User: How does this starting nanobody sit on its target, a transposase or possibly one domain of it?

Target: MQSETYRGYVLWGHAIREQSEIPERERYSASGTVTRSGKFVEASGILDVVDSESEAEQLGLEWARAWVDNHS

Starting nanobody: QVQLQESGGGLVQAGGSLRLSCAASERTVVFVRMGWYRQAPGKEREFVATISLTGRTSYADSVKGRFTISRDNAKNTVYLQMNSLKPEDTAVYYCAAKGVQGSTTTYYWGQGTQVTVSS

Predicted starting complex, target first:
């Protein structure tokens, strides 16, 4: 989980390890969350499934940034 | 309502270049993936290129090395730079996007822009 402050909001990027029938292949579901002053504002659903934890977190952060830009 | 508006199509000689643009009008949807498809007369619509919100790209084999997809997230706009154009690239080019609003995912299509490559 990664976070950053942006335009008075806190952006969160989430990576959720997927259960796989192939144990050595790790896949991550990406999602994002926006909070303000410690309160929930908005969350995405599953944005995509990617091969790395950091890529999933980045996608969640970029979703959250775009959400703030679209609603500010 | 989400509308995808393509522009930049036209007539060009073989070996030439064109740049397509597609802007999304809706501001409450986050477009996590945007891309291009094309359809030539008498053929099925085919995938050309796609780009994610983080900038990861994928291309059809027939256009690799000649076409470059990019996007401007602040403008909700995707571009297709088409170089070294061939008559076989003649088609209507459609913008497509995967949009997320809350937990809802929706797929959108533009109306298309004509690209004609003369020999």
């Amino acid at each position: 989980m990664q976070s950053e402050t942006y335009r008075g909001y806190v952006l969160w990027g989430h990576a959720i390890r997927e259960q796989s029938e192939i144990p050595e292949r790790e896949r991550y579901s990406a999602s994002g969350t926006v909070t303000r002053s410690g309160k929930f504002v908005e969350a995405s659903g599953i944005l995509d499934v990617v091969d790395s934890e950091s890529e999933a977190e980045q996608l969640g952060l970029e979703w959250a940034r775009a959400w703030v830009d679209n609603h500010s | 309502q989400v509308q995808l508006q393509e522009s930049g199509g036209g007539l060009v000689q073989a070996g030439g270049s064109l740049r397509l643009s597609c802007a999304a009008s809706e501001r409450t949807v986050v477009f996590v993936r945007m891309g291009w498809y094309r359809q030539a007369p008498g053929k099925e619509r085919e995938f050309v290129a796609t780009i994610s919100l983080t900038g990861r790209t994928s291309y059809a084999d027939s256009v690799k090395g000649r076409f470059t997809i990019s996007r401007d997230n602040a403008k909700n706009t995707v571009y297709l730079q088409m170089n070294s154009l061939k008559p076989e690239d003649t088609a209507v080019y459609y913008c497509a996007a995967k949009g997320v609003q809350g937990s809802t995912t929706t797929y959108y299509w533009g109306q298309g822009t004509q690209v004609t490559v003369s020999s």

Expert: All structures and binding outcomes here are computed, and none comes from an experiment. Numbering runs sequentially along each chain, without an antibody scheme.

In the binder's CDR1, V30 lies against the target's helical W63 and A66, V32 meets L47 on a strand, and R27 has a backbone hydrogen bond to N70. Binder R33 forms a salt bridge with target D48. In CDR2, L53 and T54 rest on the target helix around L59 and E62, while R56 pairs with E55. From CDR3, V100 also reaches target L47.

User: Call the best design so far the template. What does the first step, T54E, do to it?

Expert: Predicted binding is essentially unchanged, so the template stays. Glutamate keeps threonine's contacts with target Q58 and L59 but loses E62, perhaps because like charges stay apart.

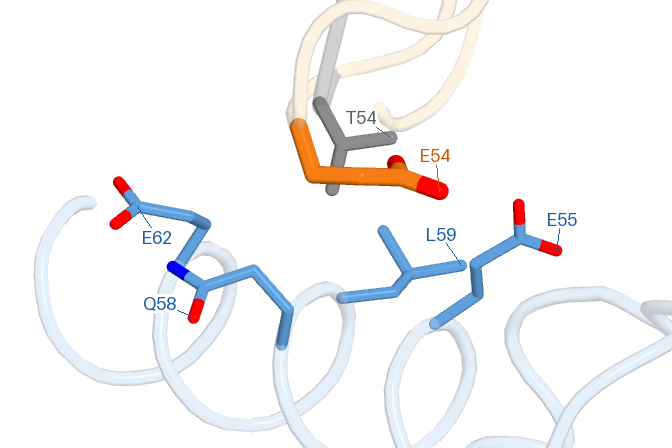
T54E is shown near target E55, Q58, L59 and E62, with the old side chain gray, the new one orange and target residues blue. Throughout, dashed lines are the polar contacts of just the one model drawn; the text counts only contacts that most of the models share.

User: What about V100L with G102F in CDR3?

Expert: The pair is expected to reduce affinity and is dropped. V100 rests on target L47, and G102 grazes the stretch from E42 to G45. Extra bulk may crowd this area, but the variant has no reliable pose, and neither substitution is tested alone.

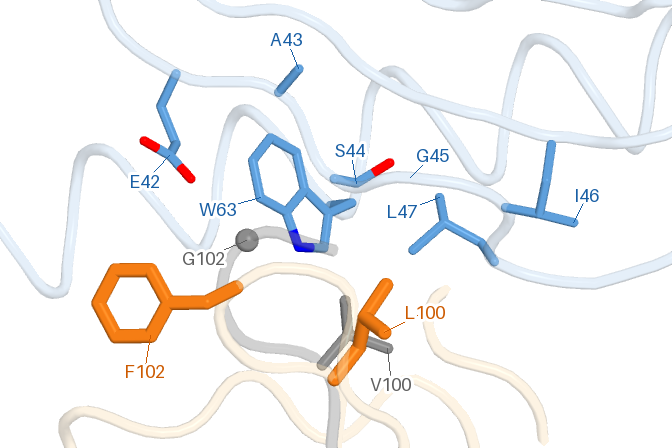
V100L and G102F are shown by target E42 through L47 and W63.

User: How does R27H fare?

Expert: It is about level by the score and is not kept. The backbone hydrogen bond to target N70 disappears with no lasting contact in its place, suggesting that this bond contributes little.

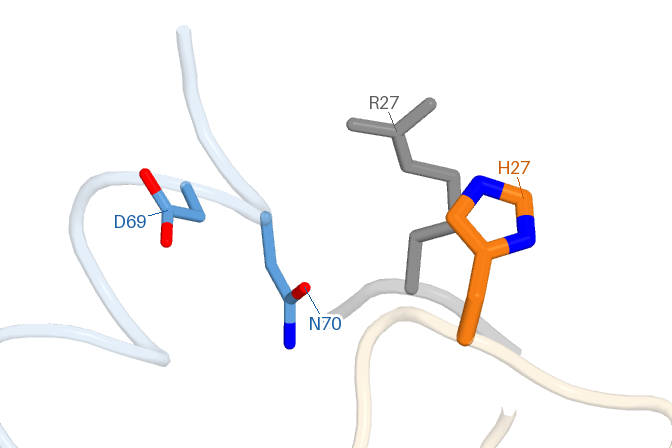
R27H is shown near target D69 and N70.

User: And removing that side chain with R27G?

Expert: Predicted binding is again unchanged, and R27 stays. Glycine only brushes target N70, so the long arginine side chain seems dispensable here.

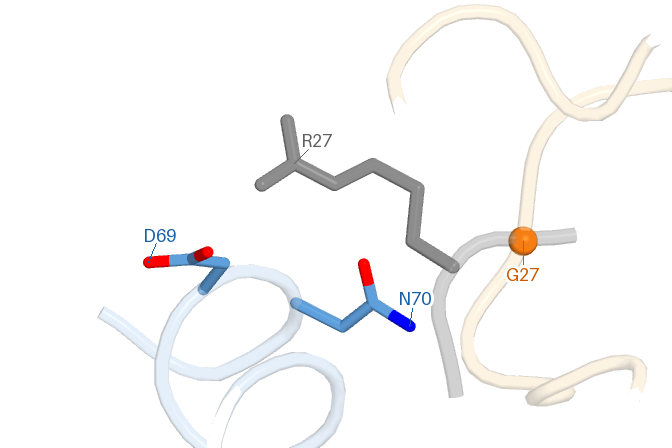
R27G is shown near target D69 and N70.

User: What happens with V29E?

Expert: Affinity is expected to stay about the same, so the template holds. Valine's faint touch on target N70 becomes a backbone hydrogen bond, another hint that bonding there counts for little.

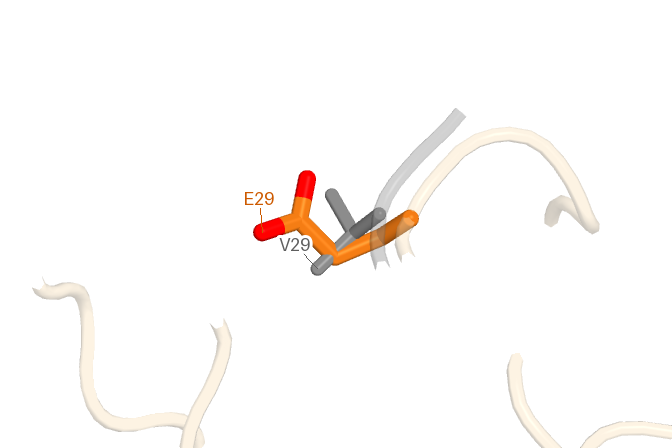
V29E is shown with no target residue close enough to draw.

User: What does V30I do?

Expert: It is expected to enhance affinity and becomes the template. Isoleucine keeps valine's contacts with target W63 and A66 and also reaches W67. Its extra carbon probably fills this hydrophobic patch more completely while preserving the branched shape.

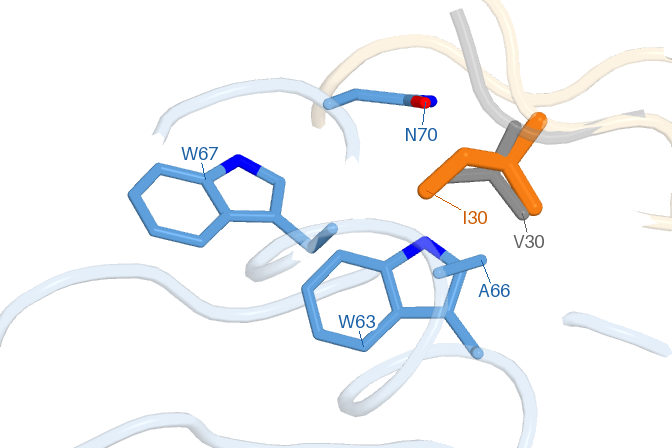
V30I is shown with target W63, A66, W67 and N70.

User: How about V32Y with S103Y?

Expert: This step is predicted to destabilize the complex greatly and is discarded. V32 lies against target L47 and S103 skims G45, whereas the variant cannot be placed with confidence. Two large rings may not fit along this strand.

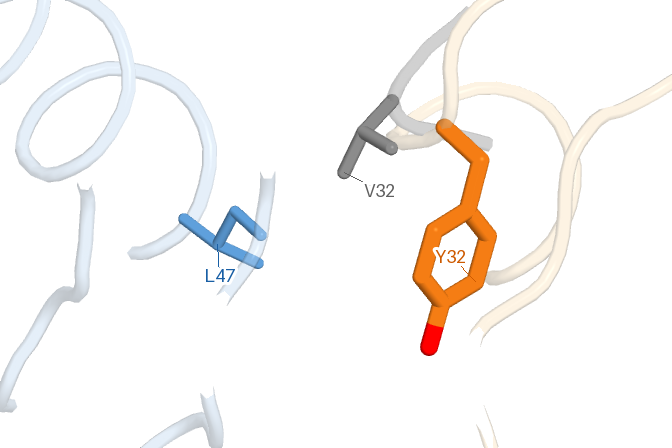
V32Y is shown by target L47, with the variant laid onto the earlier design's pose.

User: And R27K with T105Y?

Expert: Predicted binding is reduced, so neither is kept. K27 retains the backbone bond to target N70. Y105 lies against target I46 and hydrogen bonds to its backbone, where threonine hardly made contact. These apparent gains leave the decline unexplained.

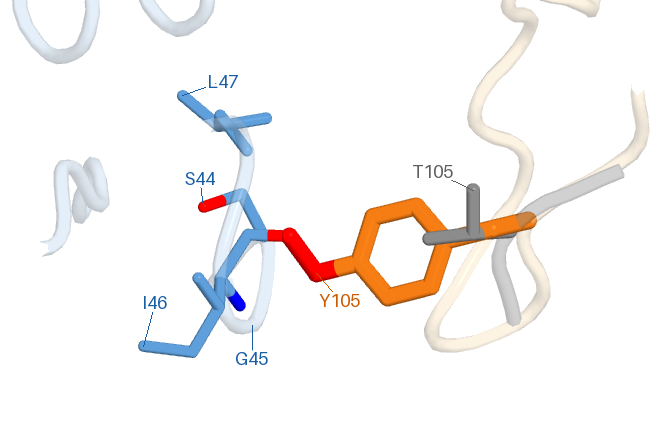
T105Y is shown near target S44, G45, I46 and L47.

User: What if the charge is reversed with R27E?

Expert: That variant is inferior by the score and is set aside. The backbone bond to target N70 persists, so contacts do not explain it. Since histidine and glycine are tolerated on the earlier template, adding negative charge near an acidic target may be the problem.

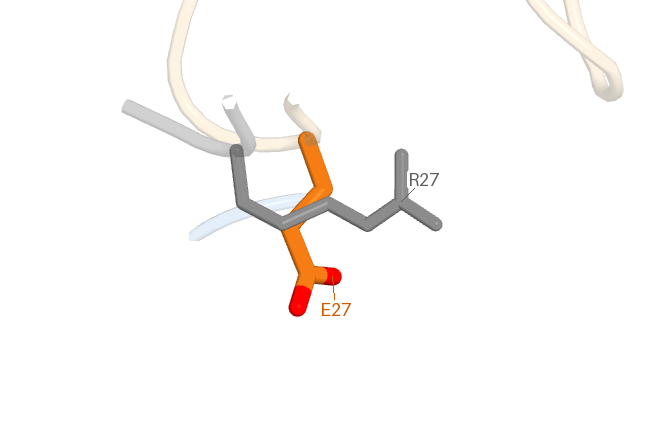
R27E is shown with no target residue close enough to draw.

User: What comes of R33V with L53R?

Expert: Predicted binding is sharply reduced, and the template stands. Valine cannot make R33's salt bridge to target D48, and arginine puts a charge where L53 nestles against target L59, E62 and W63. Either could hurt, and no dependable pose emerges.

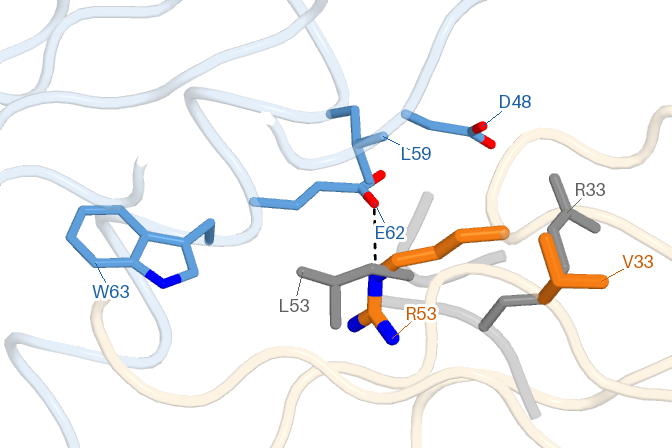
L53R and R33V are shown with target D48, L59, E62 and W63.

User: How does V32Y do alongside K98H?

Expert: The combination is expected to reduce affinity and is not adopted. The binder sits differently, with Y32 still on target L47 and now hydrogen bonded to the S44 backbone. In the template, K98 bonds to the target's L47 backbone and pairs with D48, while H98 merely grazes I46. That loss may matter, though the substitutions cannot be separated.

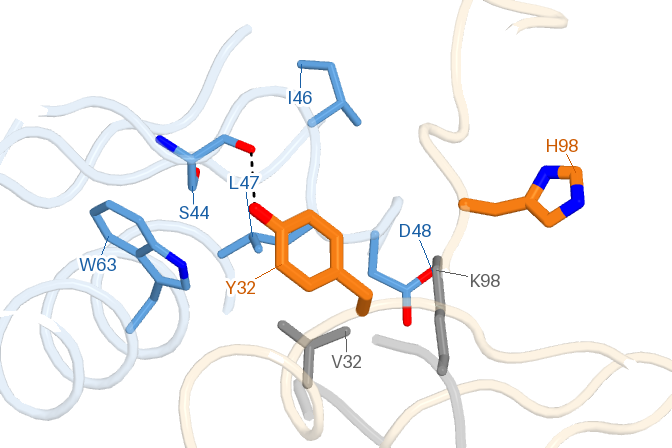
V32Y and K98H are shown with target S44, I46, L47, D48 and W63.

User: What about F31Y with T54I?

Expert: Together they are predicted to stabilize the complex, and both enter the template. Position 31 makes no consistent target contact before or after. I54 keeps threonine's contacts with target Q58, L59 and E62 and adds E55. Better coverage of the helix's side-chain carbons is a plausible cause, but F31Y may contribute too.

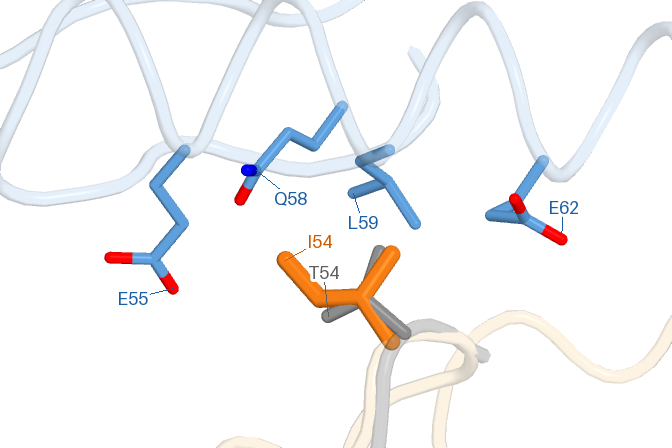
T54I is shown with target E55, Q58, L59 and E62.

User: And T105V?

Expert: The two designs are roughly tied by the score, so T105 remains. Both side chains only skim target I46, and the hydroxyl appears to matter little.

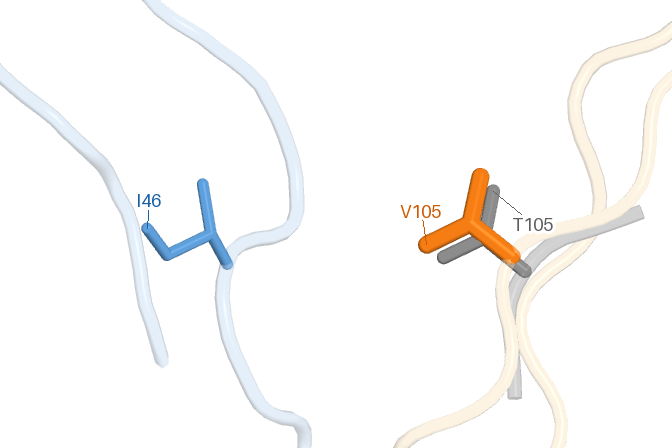
T105V is shown beside target I46.

User: What does S52L do in CDR2?

Expert: Predicted binding is improved, and L52 joins the template. Serine has no stable target contact, while leucine settles against D48. Binder R56 stops packing against target E55 but keeps their salt bridge. The surface that leucine covers presumably outweighs that loss.

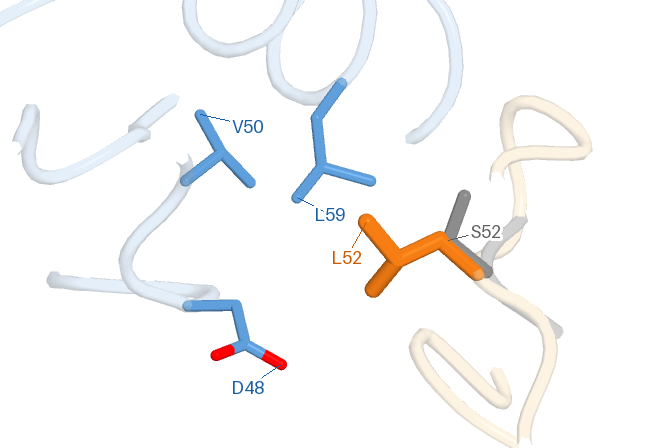
S52L is shown with target D48, V50 and L59.

User: How does R33V fare alone?

Expert: It is expected to reduce affinity severely and is rejected. The salt bridge to target D48 is no longer possible, and the pose becomes uncertain. This points to R33 as an anchor and could account for the earlier paired result, leaving the effect of L53R unknown.

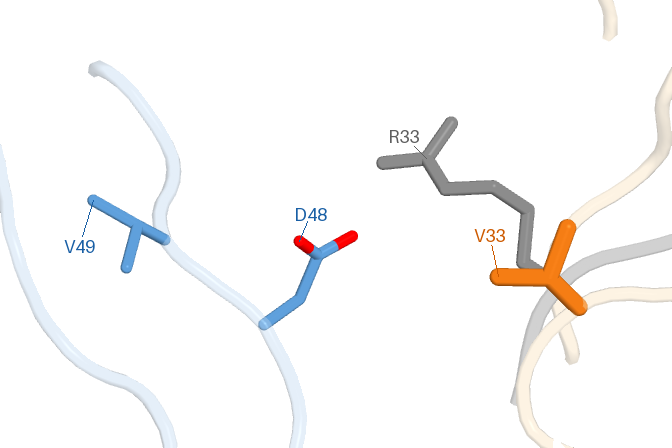
R33V is shown near target D48 and V49.

User: What about I30Q?

Expert: It is far inferior by the score, so I30 stays. Isoleucine's fit against target W63, A66 and W67 gives way to an unreliable pose. A polar amide probably suits that hydrophobic patch poorly.

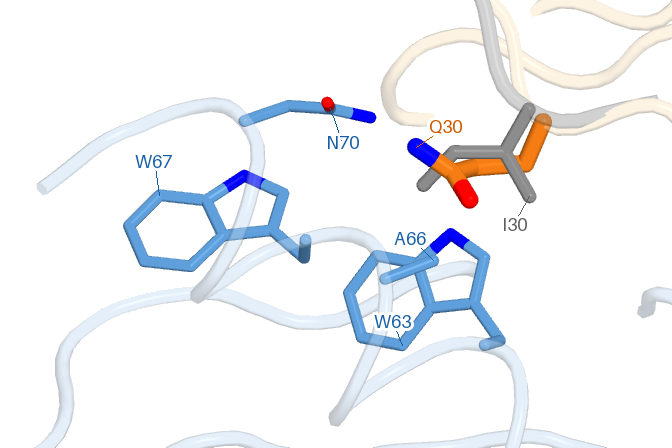
I30Q is shown with target W63, A66, W67 and N70.

User: And I30M?

Expert: It too is predicted to destabilize the complex greatly and is dropped. Methionine is hydrophobic, yet it yields no trustworthy placement on the tryptophan patch. Valine and isoleucine both branch next to the backbone, unlike methionine and glutamine, so a compact shape seems to matter here.

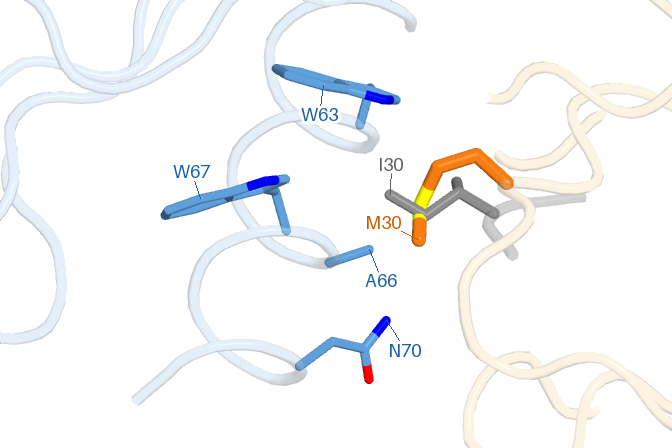
I30M is shown with target W63, A66, W67 and N70.

User: What happens with L52K?

Expert: Predicted binding is greatly reduced, and L52 is retained. Lysine trades leucine's packing for salt bridges to target D48 and E55, but binder I30 loses target W67 and binder V32 loses L47. Accommodating the charge may pull CDR1 off its hydrophobic contacts.

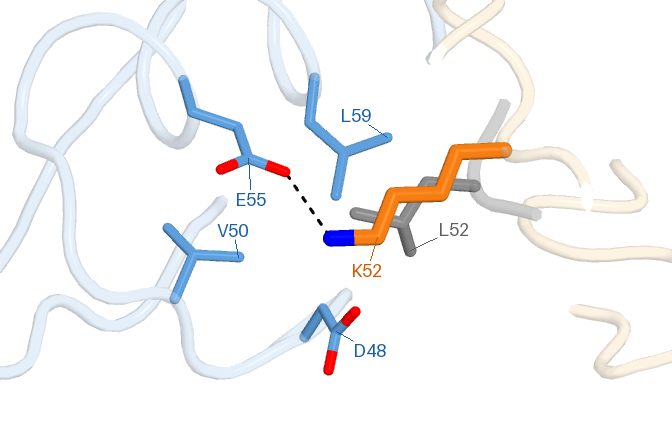
L52K is shown with target D48, V50, E55 and L59.

User: Which design ranks highest overall?

Expert: The template carrying V30I, F31Y, S52L and T54I is far superior to the start by the score, and its interface is predicted with confidence.

Its sequence: QVQLQESGGGLVQAGGSLRLSCAASERTVIYVRMGWYRQAPGKEREFVATILLIGRTSYADSVKGRFTISRDNAKNTVYLQMNSLKPEDTAVYYCAAKGVQGSTTTYYWGQGTQVTVSS

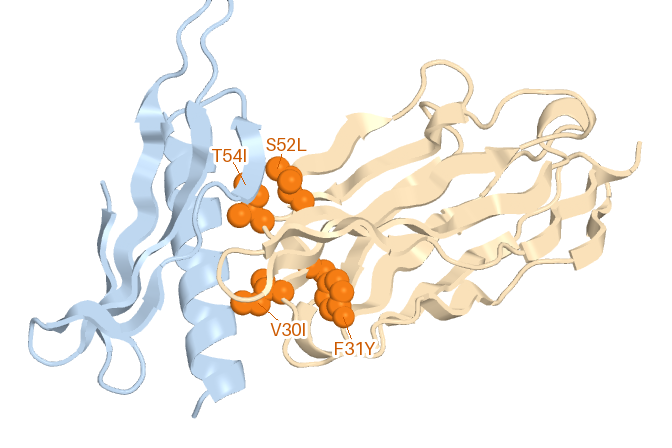
The whole final complex is shown with the target pale blue, the binder pale orange and side chains that differ from the start as orange spheres.

User: So what does this target want from a binder?

Expert: The predictions favor well-fitted aliphatic side chains around a charged anchor. On the binder, that means I30 against target W63, A66 and W67, L52 against D48, and L53 and I54 along the helix near L59, although I54 is only tested together with Y31. Small V32 and V100 cover target L47. Positive R33 and K98 pair with target D48, with the clearest evidence for R33, and R56 pairs with E55.

The predictions disfavor longer, flexible side chains at binder position 30, lysine at 52, glutamate at 27 and replacing R33 with valine. Combinations that add bulky rings near the target's L47 strand also rank lower. Extra hydrogen bonds or salt bridges do not by themselves improve predicted binding, especially when hydrophobic contacts are lost elsewhere.